# Tuning a nanobody against a DUF1987 protein

The target is a DUF1987 domain-containing protein from Crocinitomix, and the sequence used here may be just one domain of it.

Target sequence: MQFEIKPTLKTPHVLLNNEDGLILIAGISIPEDPYTFYTPFNQELESYFNQSPTKTVFEFKLEYFNTSSTLVIRNILKFLAEKTNNSDILVKWYYEEYDEDMKVAGEEFDTLIKPLNISLIAVKEFK

The binder is a nanobody of 113 residues.

Starting sequence: EVQLVESGGGVVQPGGSLRLSCVASRIISSFIVMAWYRQTPGNQRDWLATITSRGVTFYADSVKGRFTVSRDNAKNTVYLQMNSLRPEDTALYYCRDFFGSYWGQGTLVTVSS

The two are predicted to dock like this:
């Protein structure tokens, strides 16, 4: 089964494929109400981990996110960190090579959210 | 330190109604997204309803049309109005401060003839 929120100019593409253990948040996150926007995904993510998945790859391919989205992203990562005892979780934080702010954001999350391992991955540009 | 206290549980006949309350014992900035869950012995907690700081609500299919979540920010309180109760609604009901990762101790609802 697959959960999806299609992207808009202000909100990211969100995918959760529970059969493959693949999760994606990509694009731009500047919703007016990030708590409302992300609530359906947070519930789906909780349901996914209640099924005791063995392996999960979670990719962040964010071109930009505003300050209000930061708290939501942090809590998603904290939730994942709580699940590492029972599941193999790989978080990939992608950033465009020139985007120092996005790189620093990933580094800060990796420092703050243990025991979660966050792999920082530079790319020339997002597709 | 944040504590959440649920109340309003009790014994009710099928078809009856109850209103649950969940009060945060401290003022918290994380009173942003609040949710209700329920649990029967030997099972995981089941999500029922969520309410955001702006009052937008979400419901599990099993309770849509019967349960209503609401909030009173001045009182740091979230409510669950439960109507048309069924025996399968018998459970321990919990509230949750989603972003603070806090749970209450629960309030028992028994629906029986």
């Amino acid at each position: 089964m697959q959960f999806e929120i299609k992207p808009t100019l202000k909100t990211p593409h969100v995918l959760l494929n529970n059969e493959d253990g693949l999760i994606l948040i990509a694009g731009i996150s500047i919703p007016e109400d990030p708590y409302t926007f992300y609530t359906p995904f947070n519930q789906e993510l909780e349901s996914y981990f209640n099924q005791s998945p063995t392996k999960t790859v979670f990719e962040f391919k964010l071109e930009y996110f505003n300050t209000s989205s930061t708290l939501v992203i942090r809590n998603i990562l904290k939730f994942l960190a709580e699940k590492t005892n029972n599941s193999d979780i790989l978080v990939k934080w992608y950033y465009e090579e020139y985007d120092e702010d996005m790189k620093v954001a990933g580094e800060e999350f990796d420092t703050l959210i243990k025991p979660l391992n966050i792999s920082l991955i530079a790319v020339k540009e997002f597709k | 330190e944040v504590q959440l206290v649920e109340s309003g549980g009790g014994v009710v006949q099928p078809g009856g109604s109850l209103r649950l309350s969940c009060v945060a014992s401290r003022i918290i900035s994380s009173f942003i997204v609040m949710a209700w869950y329920r649990q029967t012995p030997g099972n995981q907690r089941d999500w029922l309803a969520t309410i955001t700081s702006r009052g937008v609500t979400f419901y599990a299919d099993s309770v849509k049309g019967r349960f209503t979540v609401s909030r009173d920010n001045a009182k740091n309180t979230v409510y669950l109005q439960m109507n048309s109760l069924r025996p399968e609604d018998t459970a321990l009901y919990y509230c949750r401060d989603f972003f603070g990762s806090y749970w209450g101790q629960g309030t028992l609802v028994t629906v029986s003839s």

The site is mostly helical. It takes in the target's Y35, T36, T39, P40, N42, Q43, E46 and N50, a second stretch with L71, V72, N75 and E82, and the loop residues E32 and D33. Numbering runs sequentially along each chain, with no antibody scheme applied.

Every structure and outcome here is a computer prediction, and none has been measured. Each mutant is built on the best design so far, the baseline, and compared with it. Changes are always to the nanobody.

1. What does V33N+F98N do to the starting design? It is predicted to weaken binding sharply. In the baseline, V33 in CDR1 rests against the target's Y35, and F98 in CDR3 against the target's N42. With both turned into polar asparagines, the model cannot place the nanobody reliably. Lost nonpolar contact is a plausible cause, though the pair does not show which change matters more.

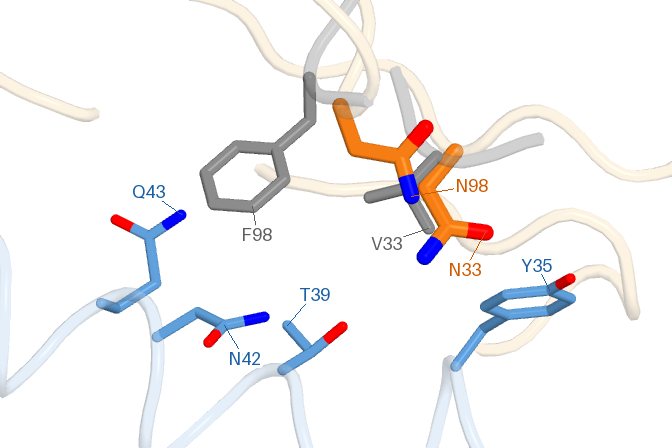
V33N+F98N overlaid on the baseline pose near the target's Y35, T39, N42 and Q43, with old side chains gray, new ones orange and target residues blue. The close-ups each come from a single predicted structure, whose polar contacts are dashed; the text follows the consensus of the predictions, so the two can differ.

2. How does V33D fare? The predicted effect is strongly negative, and no dependable pose emerges. Valine offers the target's Y35 a compact hydrocarbon surface, while aspartate brings a charge that is costly to take out of water. That cost may explain why this change is enough to upset the complex.

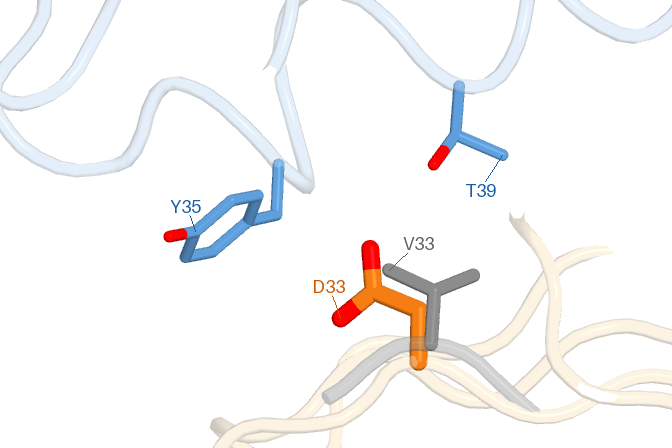
V33D overlaid on the baseline pose, with the target's Y35 and T39.

3. What about T50Y+F58Y, in CDR2? This mutant scores far below the baseline and has no settled pose. The nanobody's T50 and F58 both lean on the target's T39, and F58 also covers the target's P40. Two larger side chains converging on the same threonine could crowd the helix.

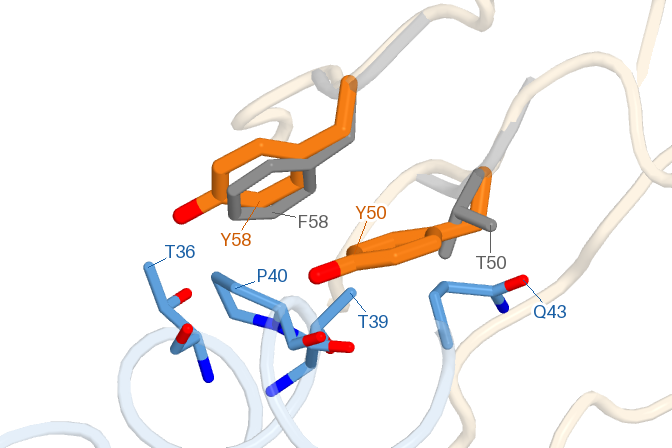
T50Y+F58Y overlaid on the baseline pose, with the target's T36, T39, P40 and Q43.

4. Where does R54E+V56T leave this same loop? The pair is predicted to impair binding severely, leaving the docking uncertain. R54 hydrogen-bonds to the backbone of the target's E32 and lies against its D33, while V56 touches the target's T36. Glutamate may be repelled by that acidic loop, and threonine makes a nonpolar contact more polar. Either could contribute.

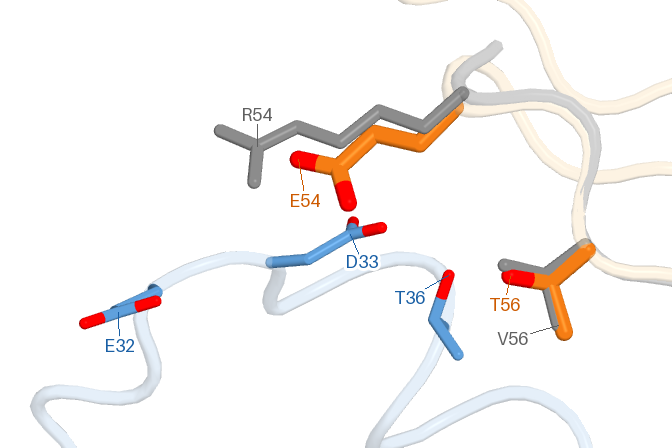
R54E+V56T overlaid on the baseline pose, with the target's E32, D33 and T36.

5. What comes of F99Y, in CDR3? It is predicted to strengthen binding greatly. F99 nestles among the target's Y35, L71, V72 and N75. Tyrosine keeps all of that and adds a hydrogen bond to the target's N42, so the gain probably comes from giving a well-seated ring a hydroxyl with a partner in reach. Elsewhere, the nanobody's R54 gains a salt bridge to the target's D33. F99Y joins the baseline.

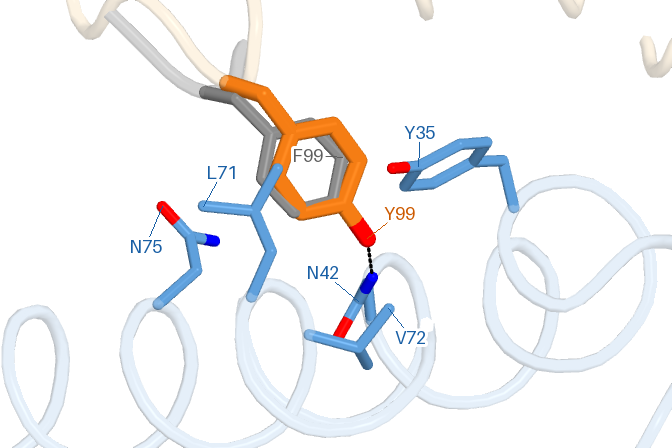
F99Y with the target's Y35, N42, L71, V72 and N75.

6. How does the design respond to T50P+T52L? The predicted effect is large and negative, with no trustworthy pose. In CDR2, T50 meets the target's T39, and T52 both touches and hydrogen-bonds to the target's T36. Leucine has no hydroxyl for that bond, and proline may distort the nanobody's strand. Their effects cannot be separated here.

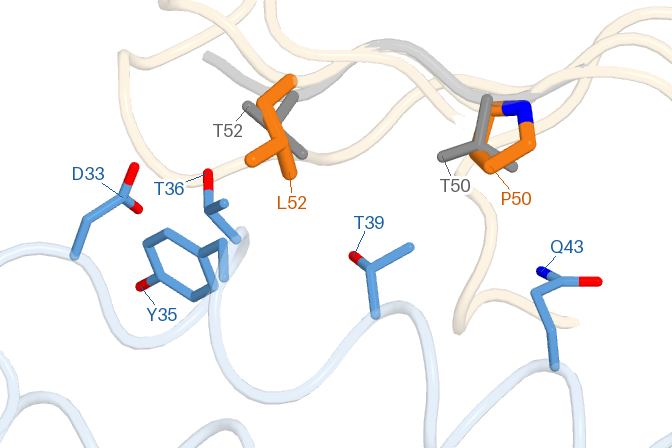
T50P+T52L overlaid on the baseline pose, with the target's D33, Y35, T36, T39 and Q43.

7. What happens with I32L, in CDR1? It is predicted to be tolerated, scoring about level with the baseline. Leucine sits against the target's Y35 just as isoleucine does, which suggests that either hydrocarbon shape serves. The framework's Q44 also picks up a hydrogen bond to the backbone of the target's N50, with no evident benefit. The baseline keeps I32.

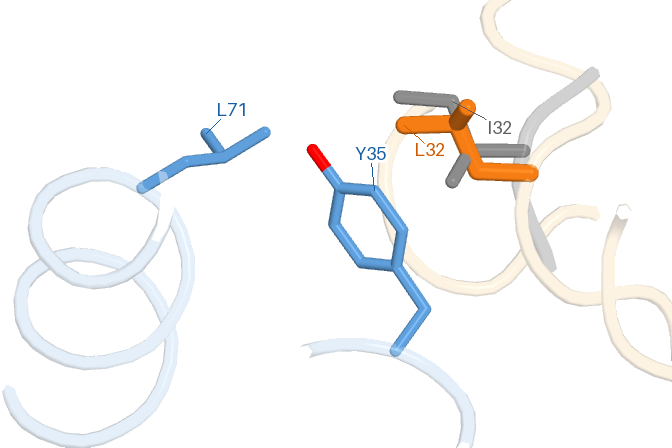
I32L with the target's Y35 and L71.

8. And F58Y on its own? It is predicted to be very damaging. The phenylalanine lies over the target's T39 and P40, and adding a single hydroxyl leaves the model unsure of the pose. Perhaps the hydroxyl lacks room or a bonding partner. The same swap is favorable at position 99, so its value depends on what surrounds the ring. It could also account for the third mutant's loss without any help from T50Y.

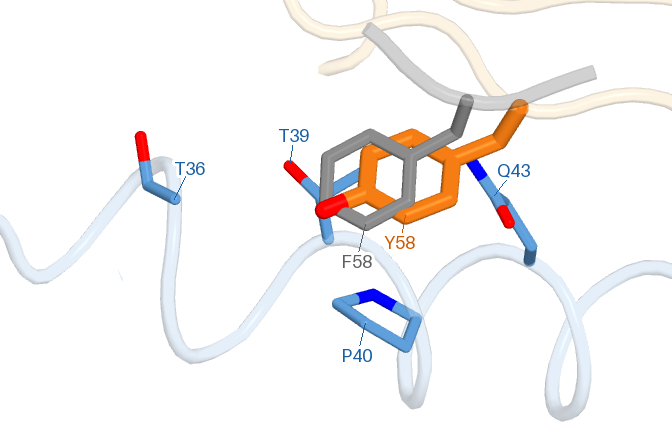
F58Y with the target's T36, T39, P40 and Q43.

9. What is the effect of V33I+T50Y? The mutant lands far below the baseline, with no clear placement on the target. V33 against the target's Y35 and T50 against its T39 are both small, branched side chains. Isoleucine adds one carbon and tyrosine a whole ring, so crowding is a reasonable guess, but neither change is tested alone.

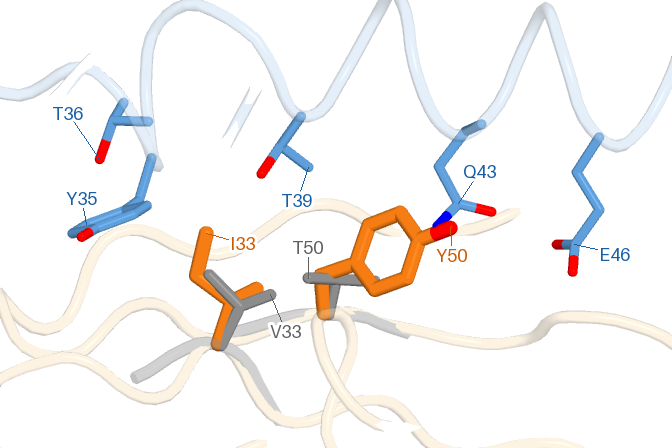
V33I+T50Y overlaid on the baseline pose, with the target's Y35, T36, T39, Q43 and E46.

10. How does F58M+R96A compare? It is predicted to weaken binding greatly, and the pose becomes unreliable. Methionine replaces the flat ring over the target's T39 and P40 with a flexible chain. Alanine removes the salt bridge from R96, in CDR3, to the target's E46. The loss may reflect poorer packing, the missing charge pair, or both.

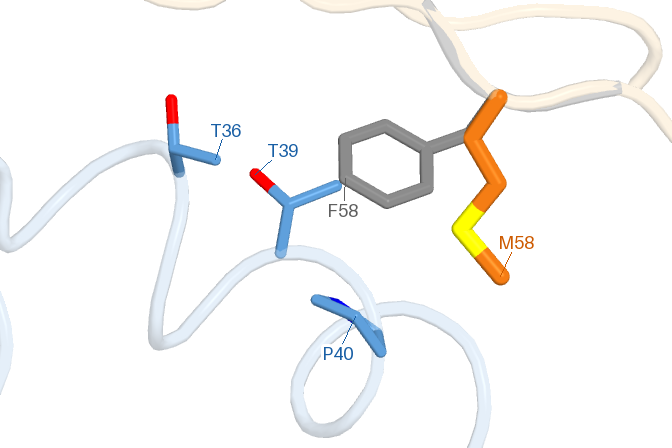
F58M overlaid on the baseline pose, with the target's T36, T39 and P40.

11. What does F98T bring to CDR3? It is predicted to impair binding, clearly though not drastically. Phenylalanine presses against the target's N42, whereas threonine loses that contact and only grazes the target's N75. The nanobody still docks, but the shorter side chain seems unable to supply the surface that the ring does.

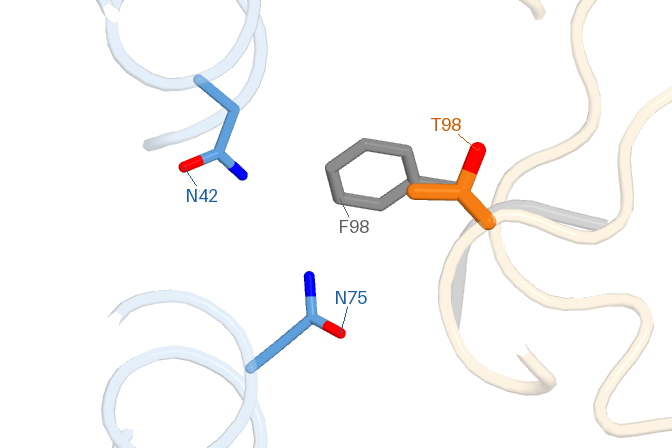
F98T with the target's N42 and N75.

12. Next door, how does Y99K do? The predicted effect is heavily negative, and no convincing complex forms in the model. Tyrosine fills the space among the target's Y35, L71, V72 and N75 while bonding to its N42. Lysine has length but no flat face, and its charge is probably a poor match for this largely nonpolar patch.

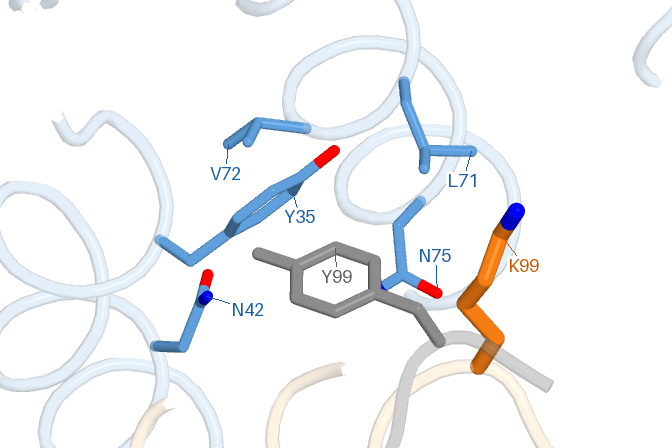
Y99K overlaid on the baseline pose, with the target's Y35, N42, L71, V72 and N75.

13. What follows from I32L+Y99I? This mutant scores well below the baseline, a large drop. L32 again touches the target's Y35, and the Q44 bond to the target's N50 backbone reappears. I99 keeps contact with the target's Y35 and N75 and makes a backbone hydrogen bond to the latter, but loses L71, V72 and the bond to N42. Since I32L alone is neutral, Y99I is the likely cause. Hydrophobicity appears insufficient without the ring's reach.

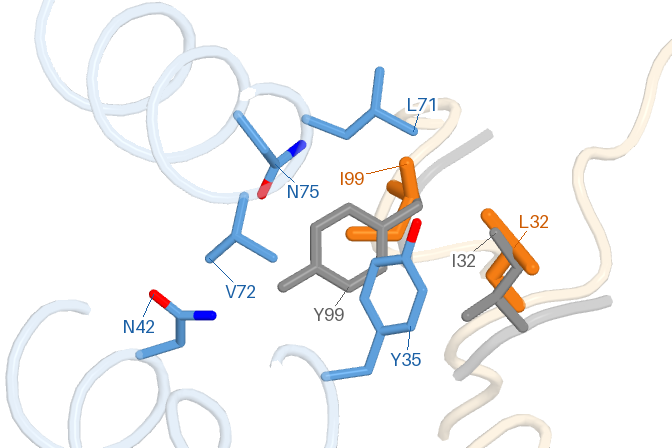
I32L+Y99I with the target's Y35, N42, L71, V72 and N75.

14. Where does T52N stand? It is predicted to be highly damaging, with no firm pose. Threonine at this CDR2 position gives the target's T36 both a hydrogen bond and close packing. Asparagine can also hydrogen-bond, but it is longer and lacks the methyl group, so the contact seems to depend on geometry as well as polarity.

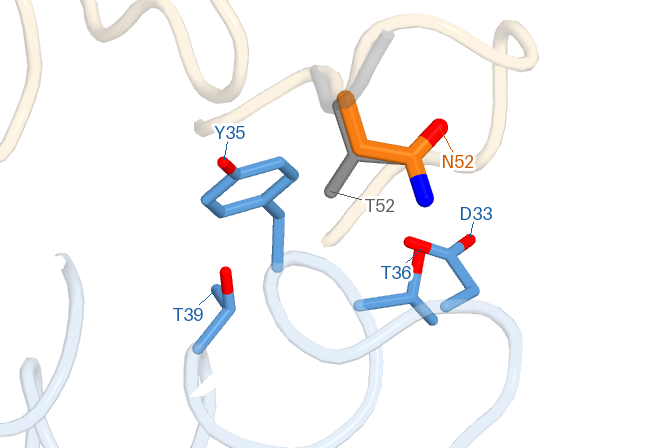
T52N overlaid on the baseline pose, with the target's D33, Y35, T36 and T39.

15. How does F31M+S101N turn out? It is predicted to improve binding by a clear, moderate margin. Position 31, in CDR1, makes no lasting target contact as either residue. In CDR3, S101 brushes the target's N75 and K78, and N101 instead brushes its E82. Such faint contacts do not explain the gain, and neither change can be credited alone. Both enter the baseline.

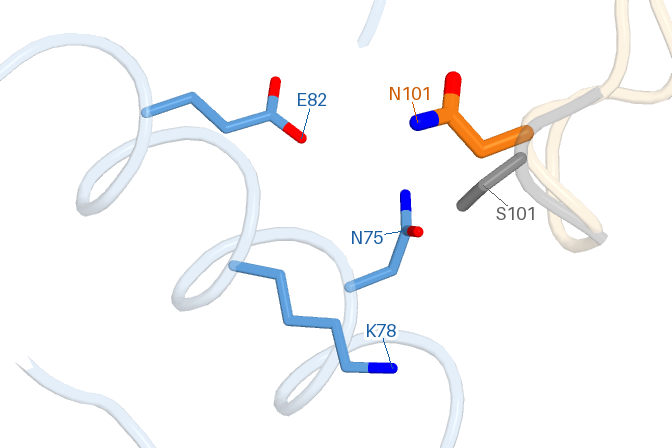
S101N with the target's N75, K78 and E82.

16. On this baseline, what does F58Y+Y99T do? It is predicted to weaken binding drastically, and the pose is unresolved. F58 now spans the target's T36, T39 and P40, and F58Y has already scored poorly alone. Threonine at 99 keeps a hydroxyl, but is probably too short to stand in for tyrosine against the target's L71, V72 and N42.

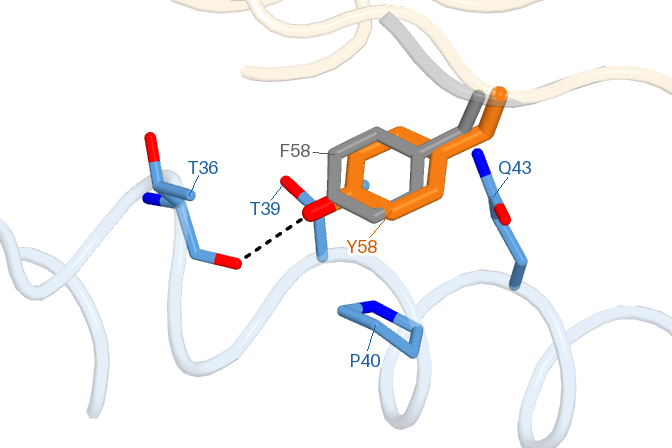
F58Y with the target's T36, T39, P40 and Q43.

17. What about F98N+Y99T? The predicted effect is again strongly negative, with no reliable docking. Both neighboring CDR3 rings give way to small polar side chains. That presumably strips away much of the surface that meets the target's N42 and the patch around its Y35, L71, V72 and N75.

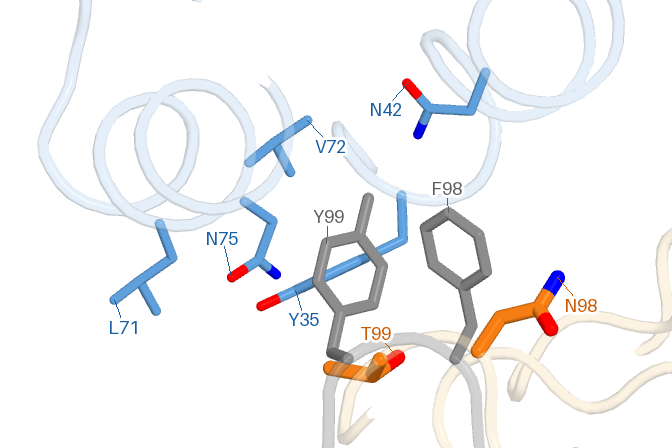
F98N+Y99T with the target's Y35, N42, L71, V72 and N75.

18. How does F98G+Y99F perform? It scores far below the baseline, and its pose is uncertain. Y99F undoes the earlier gain, removing the hydroxyl that can bond to the target's N42. Glycine removes the ring that rests on that same residue and may loosen the loop. The starting design docks with F99, so F98G probably adds to the damage.

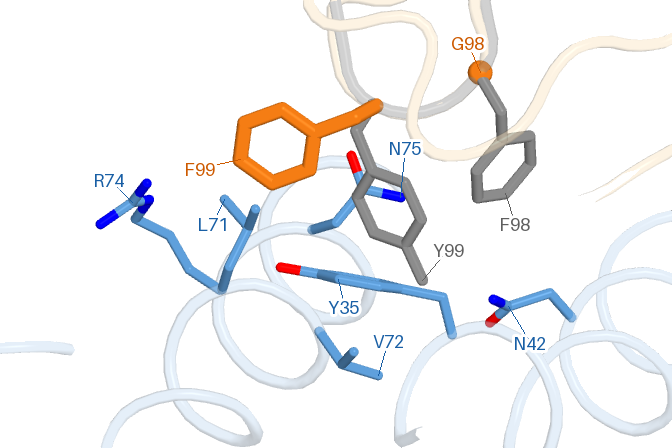
F98G+Y99F overlaid on the baseline pose, with the target's Y35, N42, L71, V72, R74 and N75.

19. What is the result of F58Y+Y99N? The pair is predicted to impair binding severely, and the model settles on no pose. The disfavored tyrosine returns to the position facing the target's T36, T39 and P40. Asparagine at 99 is unlikely to cover the target's L71 and V72 as a ring does, but its own share of the loss is unknown.

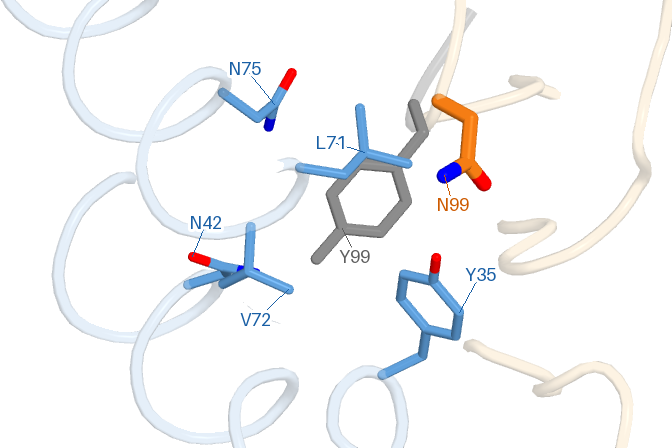
F58Y+Y99N overlaid on the baseline pose, with the target's Y35, N42, L71, V72 and N75.

The best design overall is F31M+F99Y+S101N. It scores far above the start in predicted binding, and its interface is modelled with confidence.

Final sequence: EVQLVESGGGVVQPGGSLRLSCVASRIISSMIVMAWYRQTPGNQRDWLATITSRGVTFYADSVKGRFTVSRDNAKNTVYLQMNSLRPEDTALYYCRDFYGNYWGQGTLVTVSS

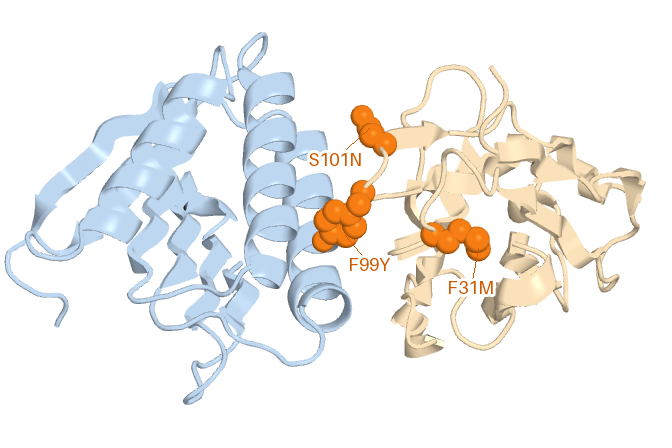
The whole final complex, with the target pale blue, the nanobody pale orange and the side chains that differ from the start as orange spheres.

So what does this target want? The predictions favor aromatic rings at three nanobody positions. Tyrosine at 99 packs among the target's Y35, L71, V72 and N75 and bonds to its N42. Phenylalanine at 98 also meets the target's N42, and phenylalanine at 58 covers its T36, T39 and P40.

Around those rings, the predictions favor compact side chains: valine at 33 and isoleucine or leucine at 32 against the target's Y35, and threonine at 52 against its T36. The nanobody's T50 and V56 also look worth keeping, as do R54 and R96, which pair with the target's D33 and E46, though these are only ever changed in pairs. M31 and N101 are favored together, for reasons that remain unclear. The framework's Y37, Q44 and W47 meet the target's E46, N50 and Q43 respectively, and go untested.

The clearest things to avoid, by these predictions, are a negative charge at 33, asparagine at 52, an added hydroxyl at 58, and the loss of the ring at 98 or 99.